# Shaping a minibinder against nitrite reductase subunit NirD

The target is the nitrite reductase small subunit NirD from Thalassolituus, possibly a single domain of it: MTLLNSVKTGQEQAVDQWSSICLLEDIAPDTGVCALYQGEQVALFRIGDSDQVFAISNYDPLGEANVLSRGIVGSVGERLVVASPLYKQHYDLATGECLEDSDLLLKTYRVRVEQQQVLLG

The starting design is an 82-residue minibinder: MSKNMTFEEFLKLLEFLKENGVTEDFRVGKYYLTLFYMGKDDKWIILPIYNKKFDPDLDIEFDEETAKEGYEKFKEFVKENQ

Predicted structure:
Amino acid sequence: MTLLNSVKTGQEQAVDQWSSICLLEDIAPDTGVCALYQGEQVALFRIGDSDQVFAISNYDPLGEANVLSRGIVGSVGERLVVASPLYKQHYDLATGECLEDSDLLLKTYRVRVEQQQVLLG
Amino acid sequence: MSKNMTFEEFLKLLEFLKENGVTEDFRVGKYYLTLFYMGKDDKWIILPIYNKKFDPDLDIEFDEETAKEGYEKFKEFVKENQ
């Protein structure tokens, strides 16, 4: 489970605050997992057997349910997406945009993979 | 959660999922089932996934008034698909 980095009182400036969330191998290829990050549920999706990972909110506003990590990873044209389990609508993993409803935009999170660890910042 | 879950345990689980906004997942044979509360309609859904596909014909939906029926359908699903 995810640990938050501590910041000592009195530090002059914020530094790069990447938090290690899990190992890359904890996310099976083309699947999602849910992590708790700063009190928020974040859905992490791994694309194929690669280091490419996306992070979006786990909350699907159309159904008011925290289920997006259980969605199906795929593509529509060149866009990498997740199909929500509720109404099968597609959210763009890079932008959070709903392809079927231009008024829906999910929060996305900065993510990177270093030394086989998935980091959120 | 145990496949031997009683109805009282099921009700406690339902309340927990609603209050905390989380899912409970069960592996049942070839299916991966996700139980969650759907705030839009004030109901719970057990949603089976098989081979990276949703199967809406197998969804189990219920509310507080029909929770016993939902529980019985869940138990039947487990017995039929173990």

The site on the target comprises loop residues L62 to V67, S69, R70 and P85 to Y87, along with strand residues D30, Q41, I72, A83, S84 and K88. Every structure and outcome here comes from computation, with nothing measured. Each step applies a few swaps to the parent sequence, the best design so far, and is judged against it. Swaps always refer to the binder.

## The rim near the target's Q41 and the patch around P85

Step 1 is N20R/G21K/T23Y/D41Y. The binder's G21 hydrogen-bonds through its backbone to the target's Q41 and N66, while N20, T23 and D41 only graze the surface. The variant is predicted to perform far worse than the parent sequence. No reliable pose emerges. Larger side chains may crowd the loop around G21, but no swap can be singled out.

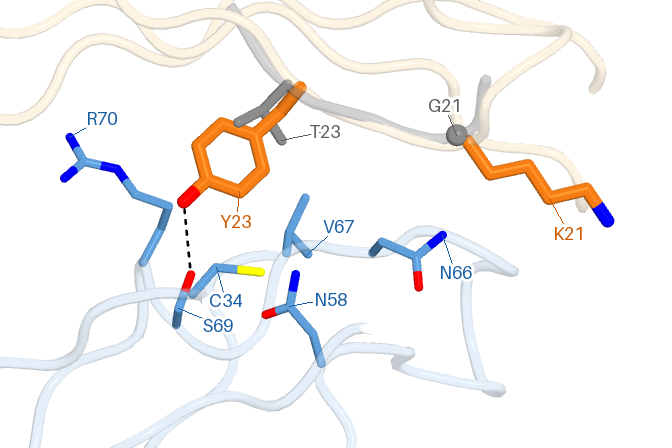
T23Y and G21K near the target's N66, V67 and R70, with old side chains gray, new ones orange and target residues blue. Throughout, dashed lines are the polar contacts of just the one model drawn; the description keeps to bonds found in a majority of the models.

Step 2 is N20E/M38S/L47V/F54L. N20 brushes the target's Q41, M38 rests on its G63, L47 on its P85, and F54 spans its I72, S84, P85 and K88. The predicted outcome is a large loss, again without a trustworthy pose. Shrinking several hydrophobic side chains together probably removes too much packing.

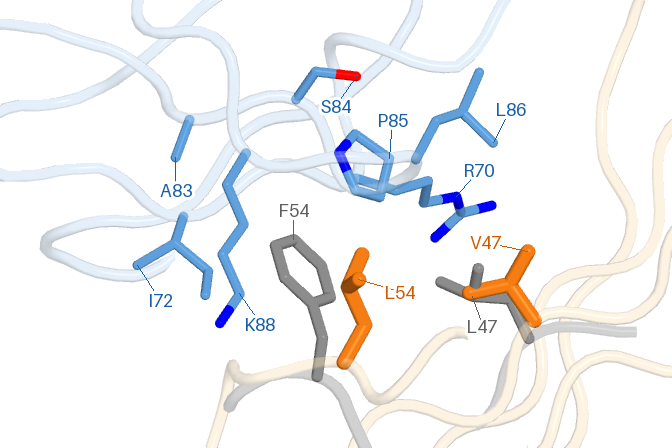
F54L and L47V beside the target's I72, P85 and K88.

Step 3, M38Q/F54Y, alters the side chains lying on the target's G63 and its I72/P85 patch. Modelled binding parallels that of the parent sequence, which stays. Q38 adds packing against the target's L86 and a hydrogen bond to its Y87. Y54 bonds to the target's R70 backbone but gives up S84 and K88, so gains and losses may cancel.

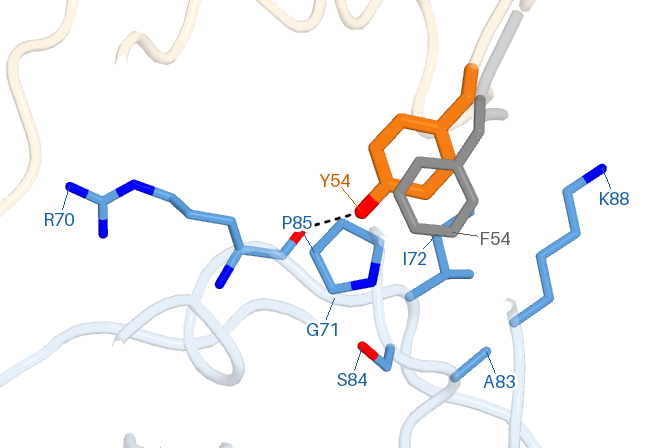
F54Y among the target's R70, I72 and P85.

Step 4, D41T/F54Y, pairs that tyrosine with a swap at D41, which skims the target's Y87. There is reason to expect binding that is neither stronger nor weaker, and neither swap is kept. T41 stays peripheral and M38 leaves the target's G63. Y54 bonds to the target's R70 backbone and covers I72, P85 and K88, suggesting that tyrosine's ring can substitute for phenylalanine's.

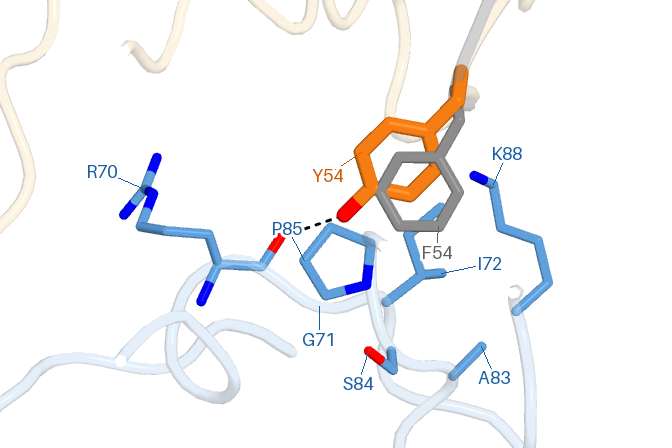
F54Y with the target's R70, I72, P85 and K88.

## Around the target's R70, Y87 and K88

Step 5 is T34V/P56D. T34 lies at the fringe of the target's R70, and P56 has no lasting contact. The variant is predicted to perform better, and both swaps enter the parent sequence. V34 packs against the target's R70, D56 forms a salt bridge with its K88, and the binder's K52 now pairs with its D30. Nonpolar packing against arginine and complementary charges could both contribute.

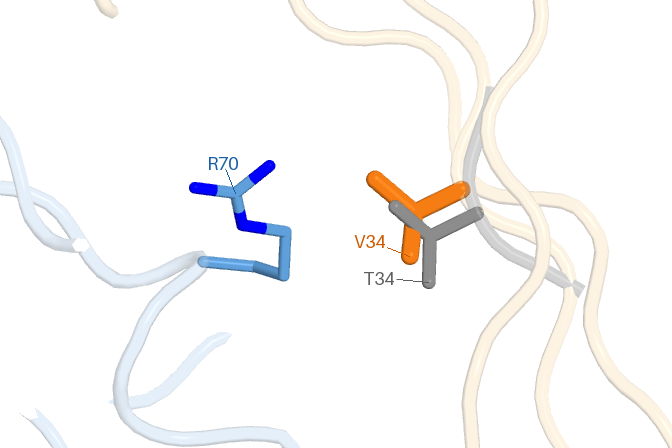
T34V next to the target's R70.

Step 6 is V22I/I49Q/F54L. V22 and I49 lightly touch the target's Q41 and R70, respectively, while F54 covers the patch from I72 to K88. The computed outcome is a loss. I22 makes no stable contact, L54 retains only the target's P85, and K52's salt bridge disappears. New hydrogen bonds from Q49 and T23 to the target's backbone apparently cannot make up for this.

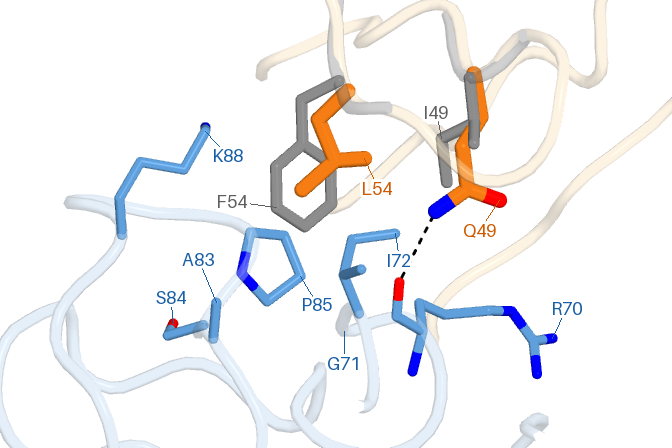
F54L and I49Q near the target's R70, I72 and P85.

Step 7 is T23L/D41F/I45K. T23 grazes the target's N66 and V67, D41 grazes its Y87, and I45 has no regular partner. Modelled binding outperforms the parent sequence, so all three swaps carry forward. F41 packs against the target's Y87, a plausible benefit of bringing aromatic rings together. L23's backbone bonds to the target's R70, while K45 finds no partner. The pose also moves: N20 replaces G21 in bonding to the target's Q41 and N66, and V22 meets its C34.

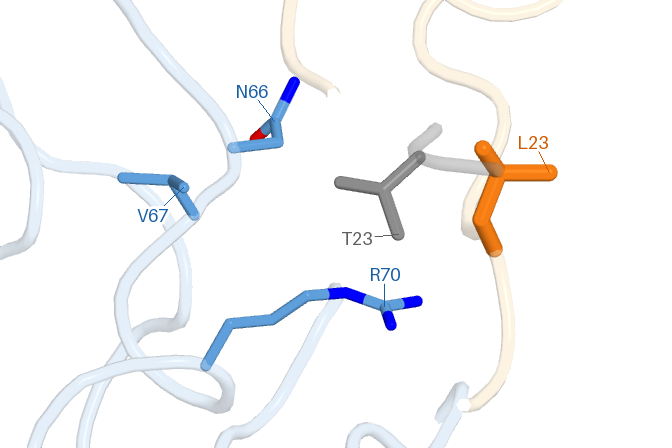
T23L beside the target's N66, V67 and R70.

Step 8 is L23Q/F36E/Y37E/D56W. L23 bonds to the target's R70, F36 sits on its V67 and P85, Y37 skims its E64 and A65, and D56 pairs with its K88. There is reason to expect much weaker binding. No dependable pose is found. Likely liabilities include placing a charge on a hydrophobic patch and removing the salt bridge.

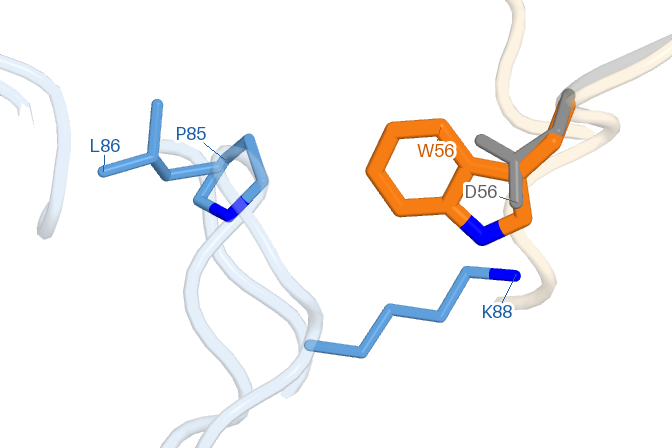
D56W, laid onto the earlier design's pose, near the target's P85, L86 and K88.

## The central sheet and its flanking loops

Step 9 is V22H/F36P/F54W. V22 contacts the target's C34, F36 its V67 and P85, and F54 its I72/P85 patch. The variant is predicted to perform far worse. In a shifted pose, H22 loses contact and I49 leaves the target's I72, although W54 still covers the patch. P36 touches the target's V67 and L86, but proline lacks a backbone NH and may distort the binder's strand.

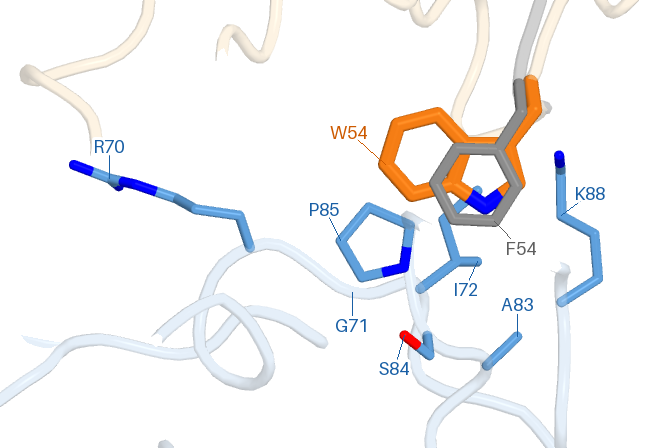
F54W against the target's I72, P85 and K88.

Step 10, L23Q/K52N, changes the residue bonded to the target's R70 and the salt-bridge partner of its D30. The predicted outcome is a large loss. Both replacements make only glancing contacts. The binder shifts, with G21 taking back the hydrogen bonds from N20, and V22 leaving the target's C34. A polar side chain at 23 may suit the neighbouring target V67 poorly, though K52N confounds that reading.

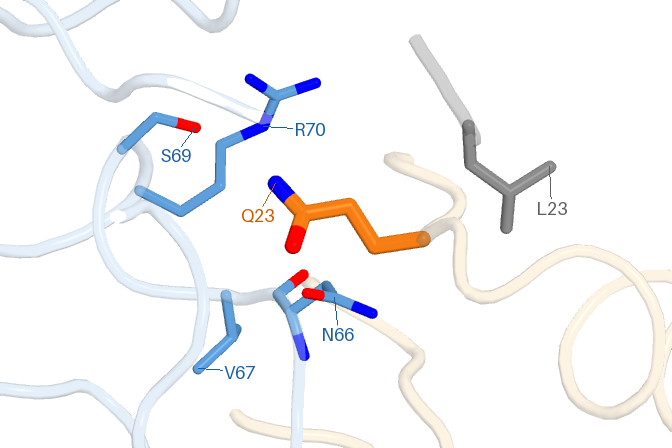
L23Q near the target's N66, V67 and R70, with the old binder laid onto the new pose.

Step 11 is K12R/V22S/K40E/K52S. K12 has no consistent contact, V22 meets the target's C34, K40 grips its G63 and E64, and K52 pairs with its D30. Computed binding underperforms the parent sequence by a wide margin. The pose moves, S22 and S52 lose their predecessors' partners, and F36 slips off the target's P85. E40 preserves the backbone bonds, but its negative charge may be unwelcome beside the target's E64.

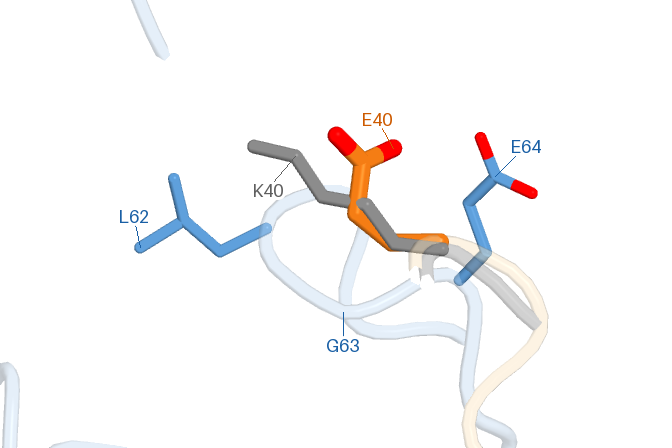
K40E alongside the target's L62, G63 and E64.

Step 12, K40Y/F41P, replaces the residues holding the target's G63/E64 turn and its Y87. There is reason to expect weaker binding. As the pose shifts, Y40 stays bonded to the target's G63 but loses the hydrogen bond to E64, and P41 hardly reaches Y87. The lost aromatic packing is a plausible cause, as is proline's restriction of the loop.

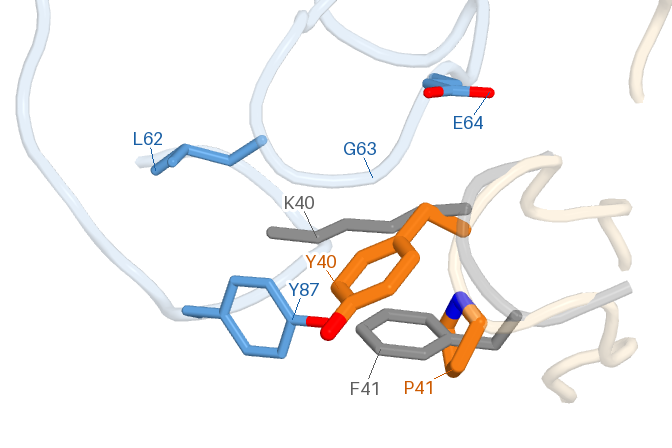
K40Y and F41P near the target's G63, E64 and Y87.

## The target's G63/E64 turn and I72/P85 patch

Step 13 is G39K/F54I. G39 pairs with the backbone of the target's G63 and E64, and F54 covers its I72, A83, S84, P85 and K88. The variant is predicted to perform worse. In the altered pose, K39 keeps the backbone bonds and packs against the target's E64, whereas I54 reaches only I72 and P85. A branched side chain seems a poor replacement for a broad ring.

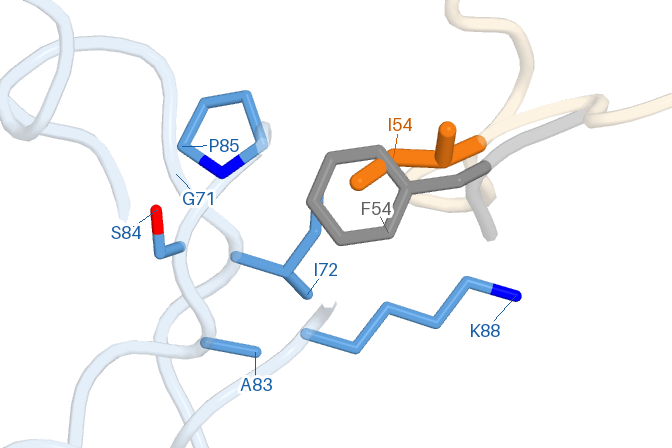
F54I facing the target's I72 and P85.

Step 14, L47G/F54L, changes two residues that lie against the target's P85. The modelled outcome is a loss. The binder shifts and neither replacement holds a contact. The patch probably goes uncovered, and glycine may also loosen the binder's strand.

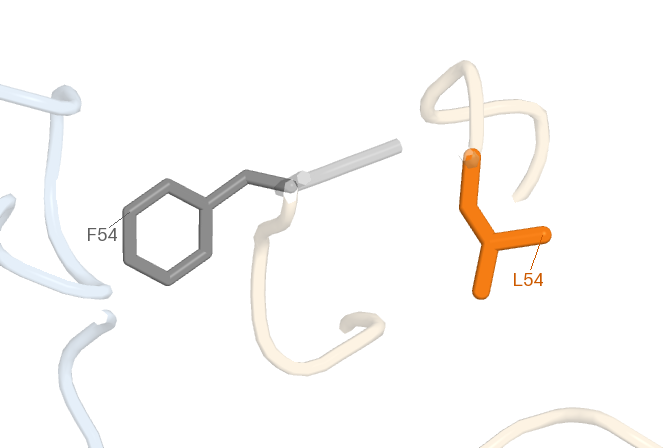
F54L, with the old binder laid onto the new pose and no target residue close enough to draw.

## The binder's strands opposite the target's R70

Step 15 is E24D/Y37T/I49S. E24 skims the target's R70, Y37 its E64 and A65, and I49 packs against its I72. Predicted binding falls far short of the parent sequence, with no credible pose. Shortening Y37 and I49 could weaken the binder's own sheet as well as the interface.

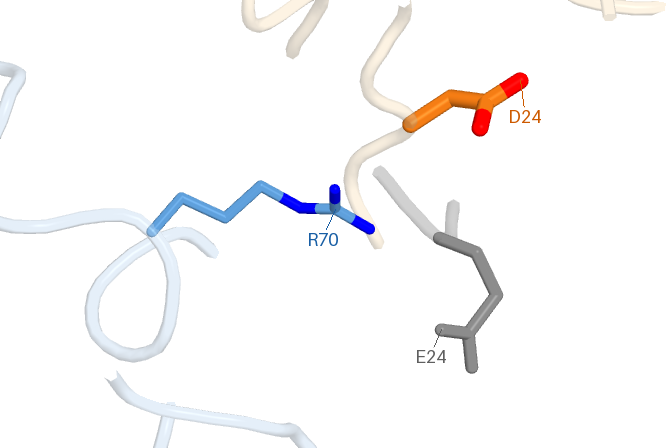
E24D, laid onto the earlier design's pose, near the target's R70.

Step 16 is E24Q/P48A. E24 just reaches the target's R70, and P48 has no persistent contact. There is reason to expect stronger binding, and both swaps join the parent sequence. Neither new residue engages the target. The pose moves so that L23 packs against the target's V67 and G21 bonds to its Q41 and N66, but that also happens in step 14, so contacts do not explain the gain. Removing a proline may relax the strand.

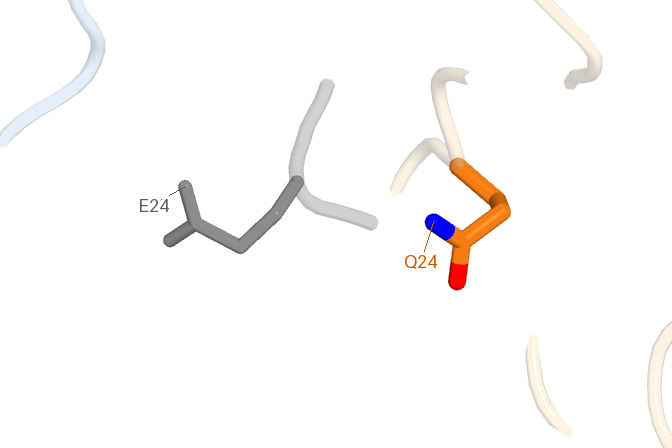
E24Q, with the old binder laid onto the new pose and no target residue near enough to show.

Step 17 is L23H/K40Q/L47M. L23 lies on the target's V67 and R70, K40 on its G63 and E64, and L47 on its P85. The variant is predicted to perform worse. Q40 and M47 preserve their contacts, while H23 trades the target's V67 for a hydrogen bond to the N66 backbone. That exchange may be unfavorable, as may losing lysine's charge near the target's E64.

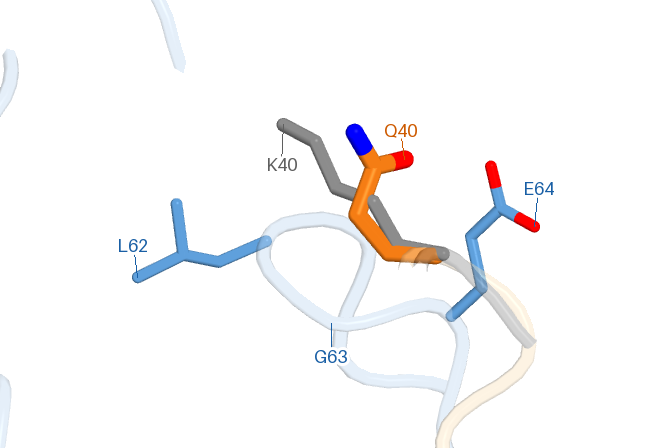
K40Q beside the target's L62, G63 and E64.

Step 18 is Y32L/L47V/K52Q/L58F. Y32 packs against and hydrogen-bonds to the target's R70, L47 touches its P85, K52 pairs with its D30, and L58 has no steady partner. The predicted outcome is a gain, and all four swaps are kept. L32, V47 and Q52 make only faint contacts, and F58 makes no lasting one. Elsewhere, K45 reaches the target's L86 and F54 regains its S84. The swapped residues' contacts do not explain the result, and better packing within the binder is only a guess.

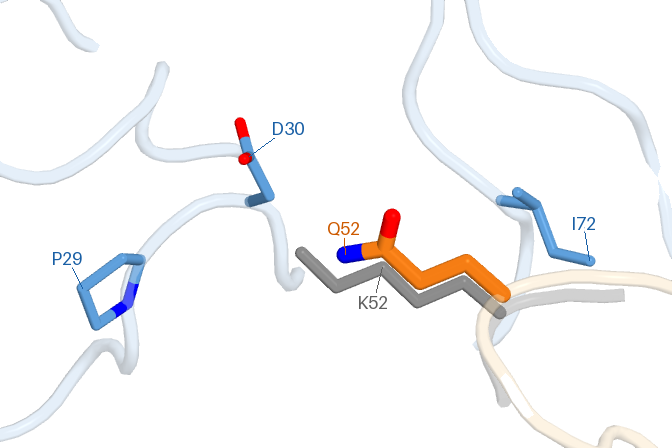
K52Q near the target's P29, D30 and I72.

## The assembled interface

The best design overall comes from step 18: MSKNMTFEEFLKLLEFLKENGVLQDFRVGKYLLVLFYMGKFDKWKIVAIYNQKFDDDFDIEFDEETAKEGYEKFKEFVKENQ

It carries T23L/E24Q/Y32L/T34V/D41F/I45K/L47V/P48A/K52Q/P56D/L58F. It is predicted to bind far better than the starting design, with a confidently modelled interface.

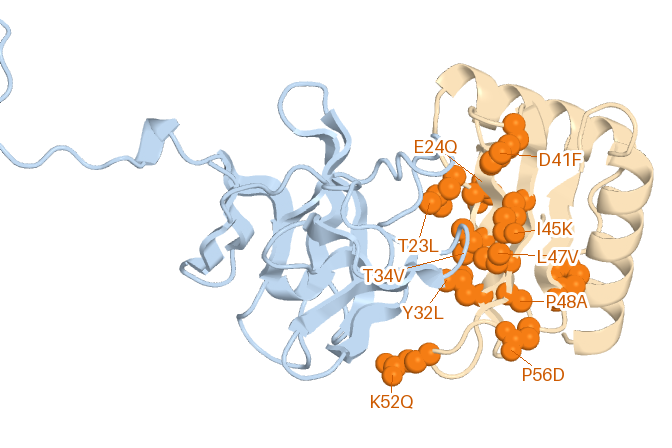
The final complex, with the target pale blue, the binder pale orange and side chains that differ from the start as orange spheres.

## What the predictions favor

The predictions favor an aromatic ring at binder position 54, phenylalanine or tyrosine, over the target's I72/P85 patch. Hydrophobic side chains fill out the interface: binder F36 on the target's A65, V67, P85 and L86, M38 on L86, I49 on I72, L23 on V67 and R70, V34 on R70, and F41 on Y87.

Around this packing, the binder's D25 and D56 supply negative charges for the target's R70 and K88. The backbones of binder G39 and K40 pair with the target's G63 and E64, and that of G21 bonds to its Q41 and N66. The salt bridge to the target's D30 appears dispensable in the final sequence.

The models argue against leucine or isoleucine at binder position 54, glutamine or histidine at 23, glutamate or proline at 36, and replacing the lysine at 40. Each of these was tried alongside other swaps, so the individual preferences remain inferences.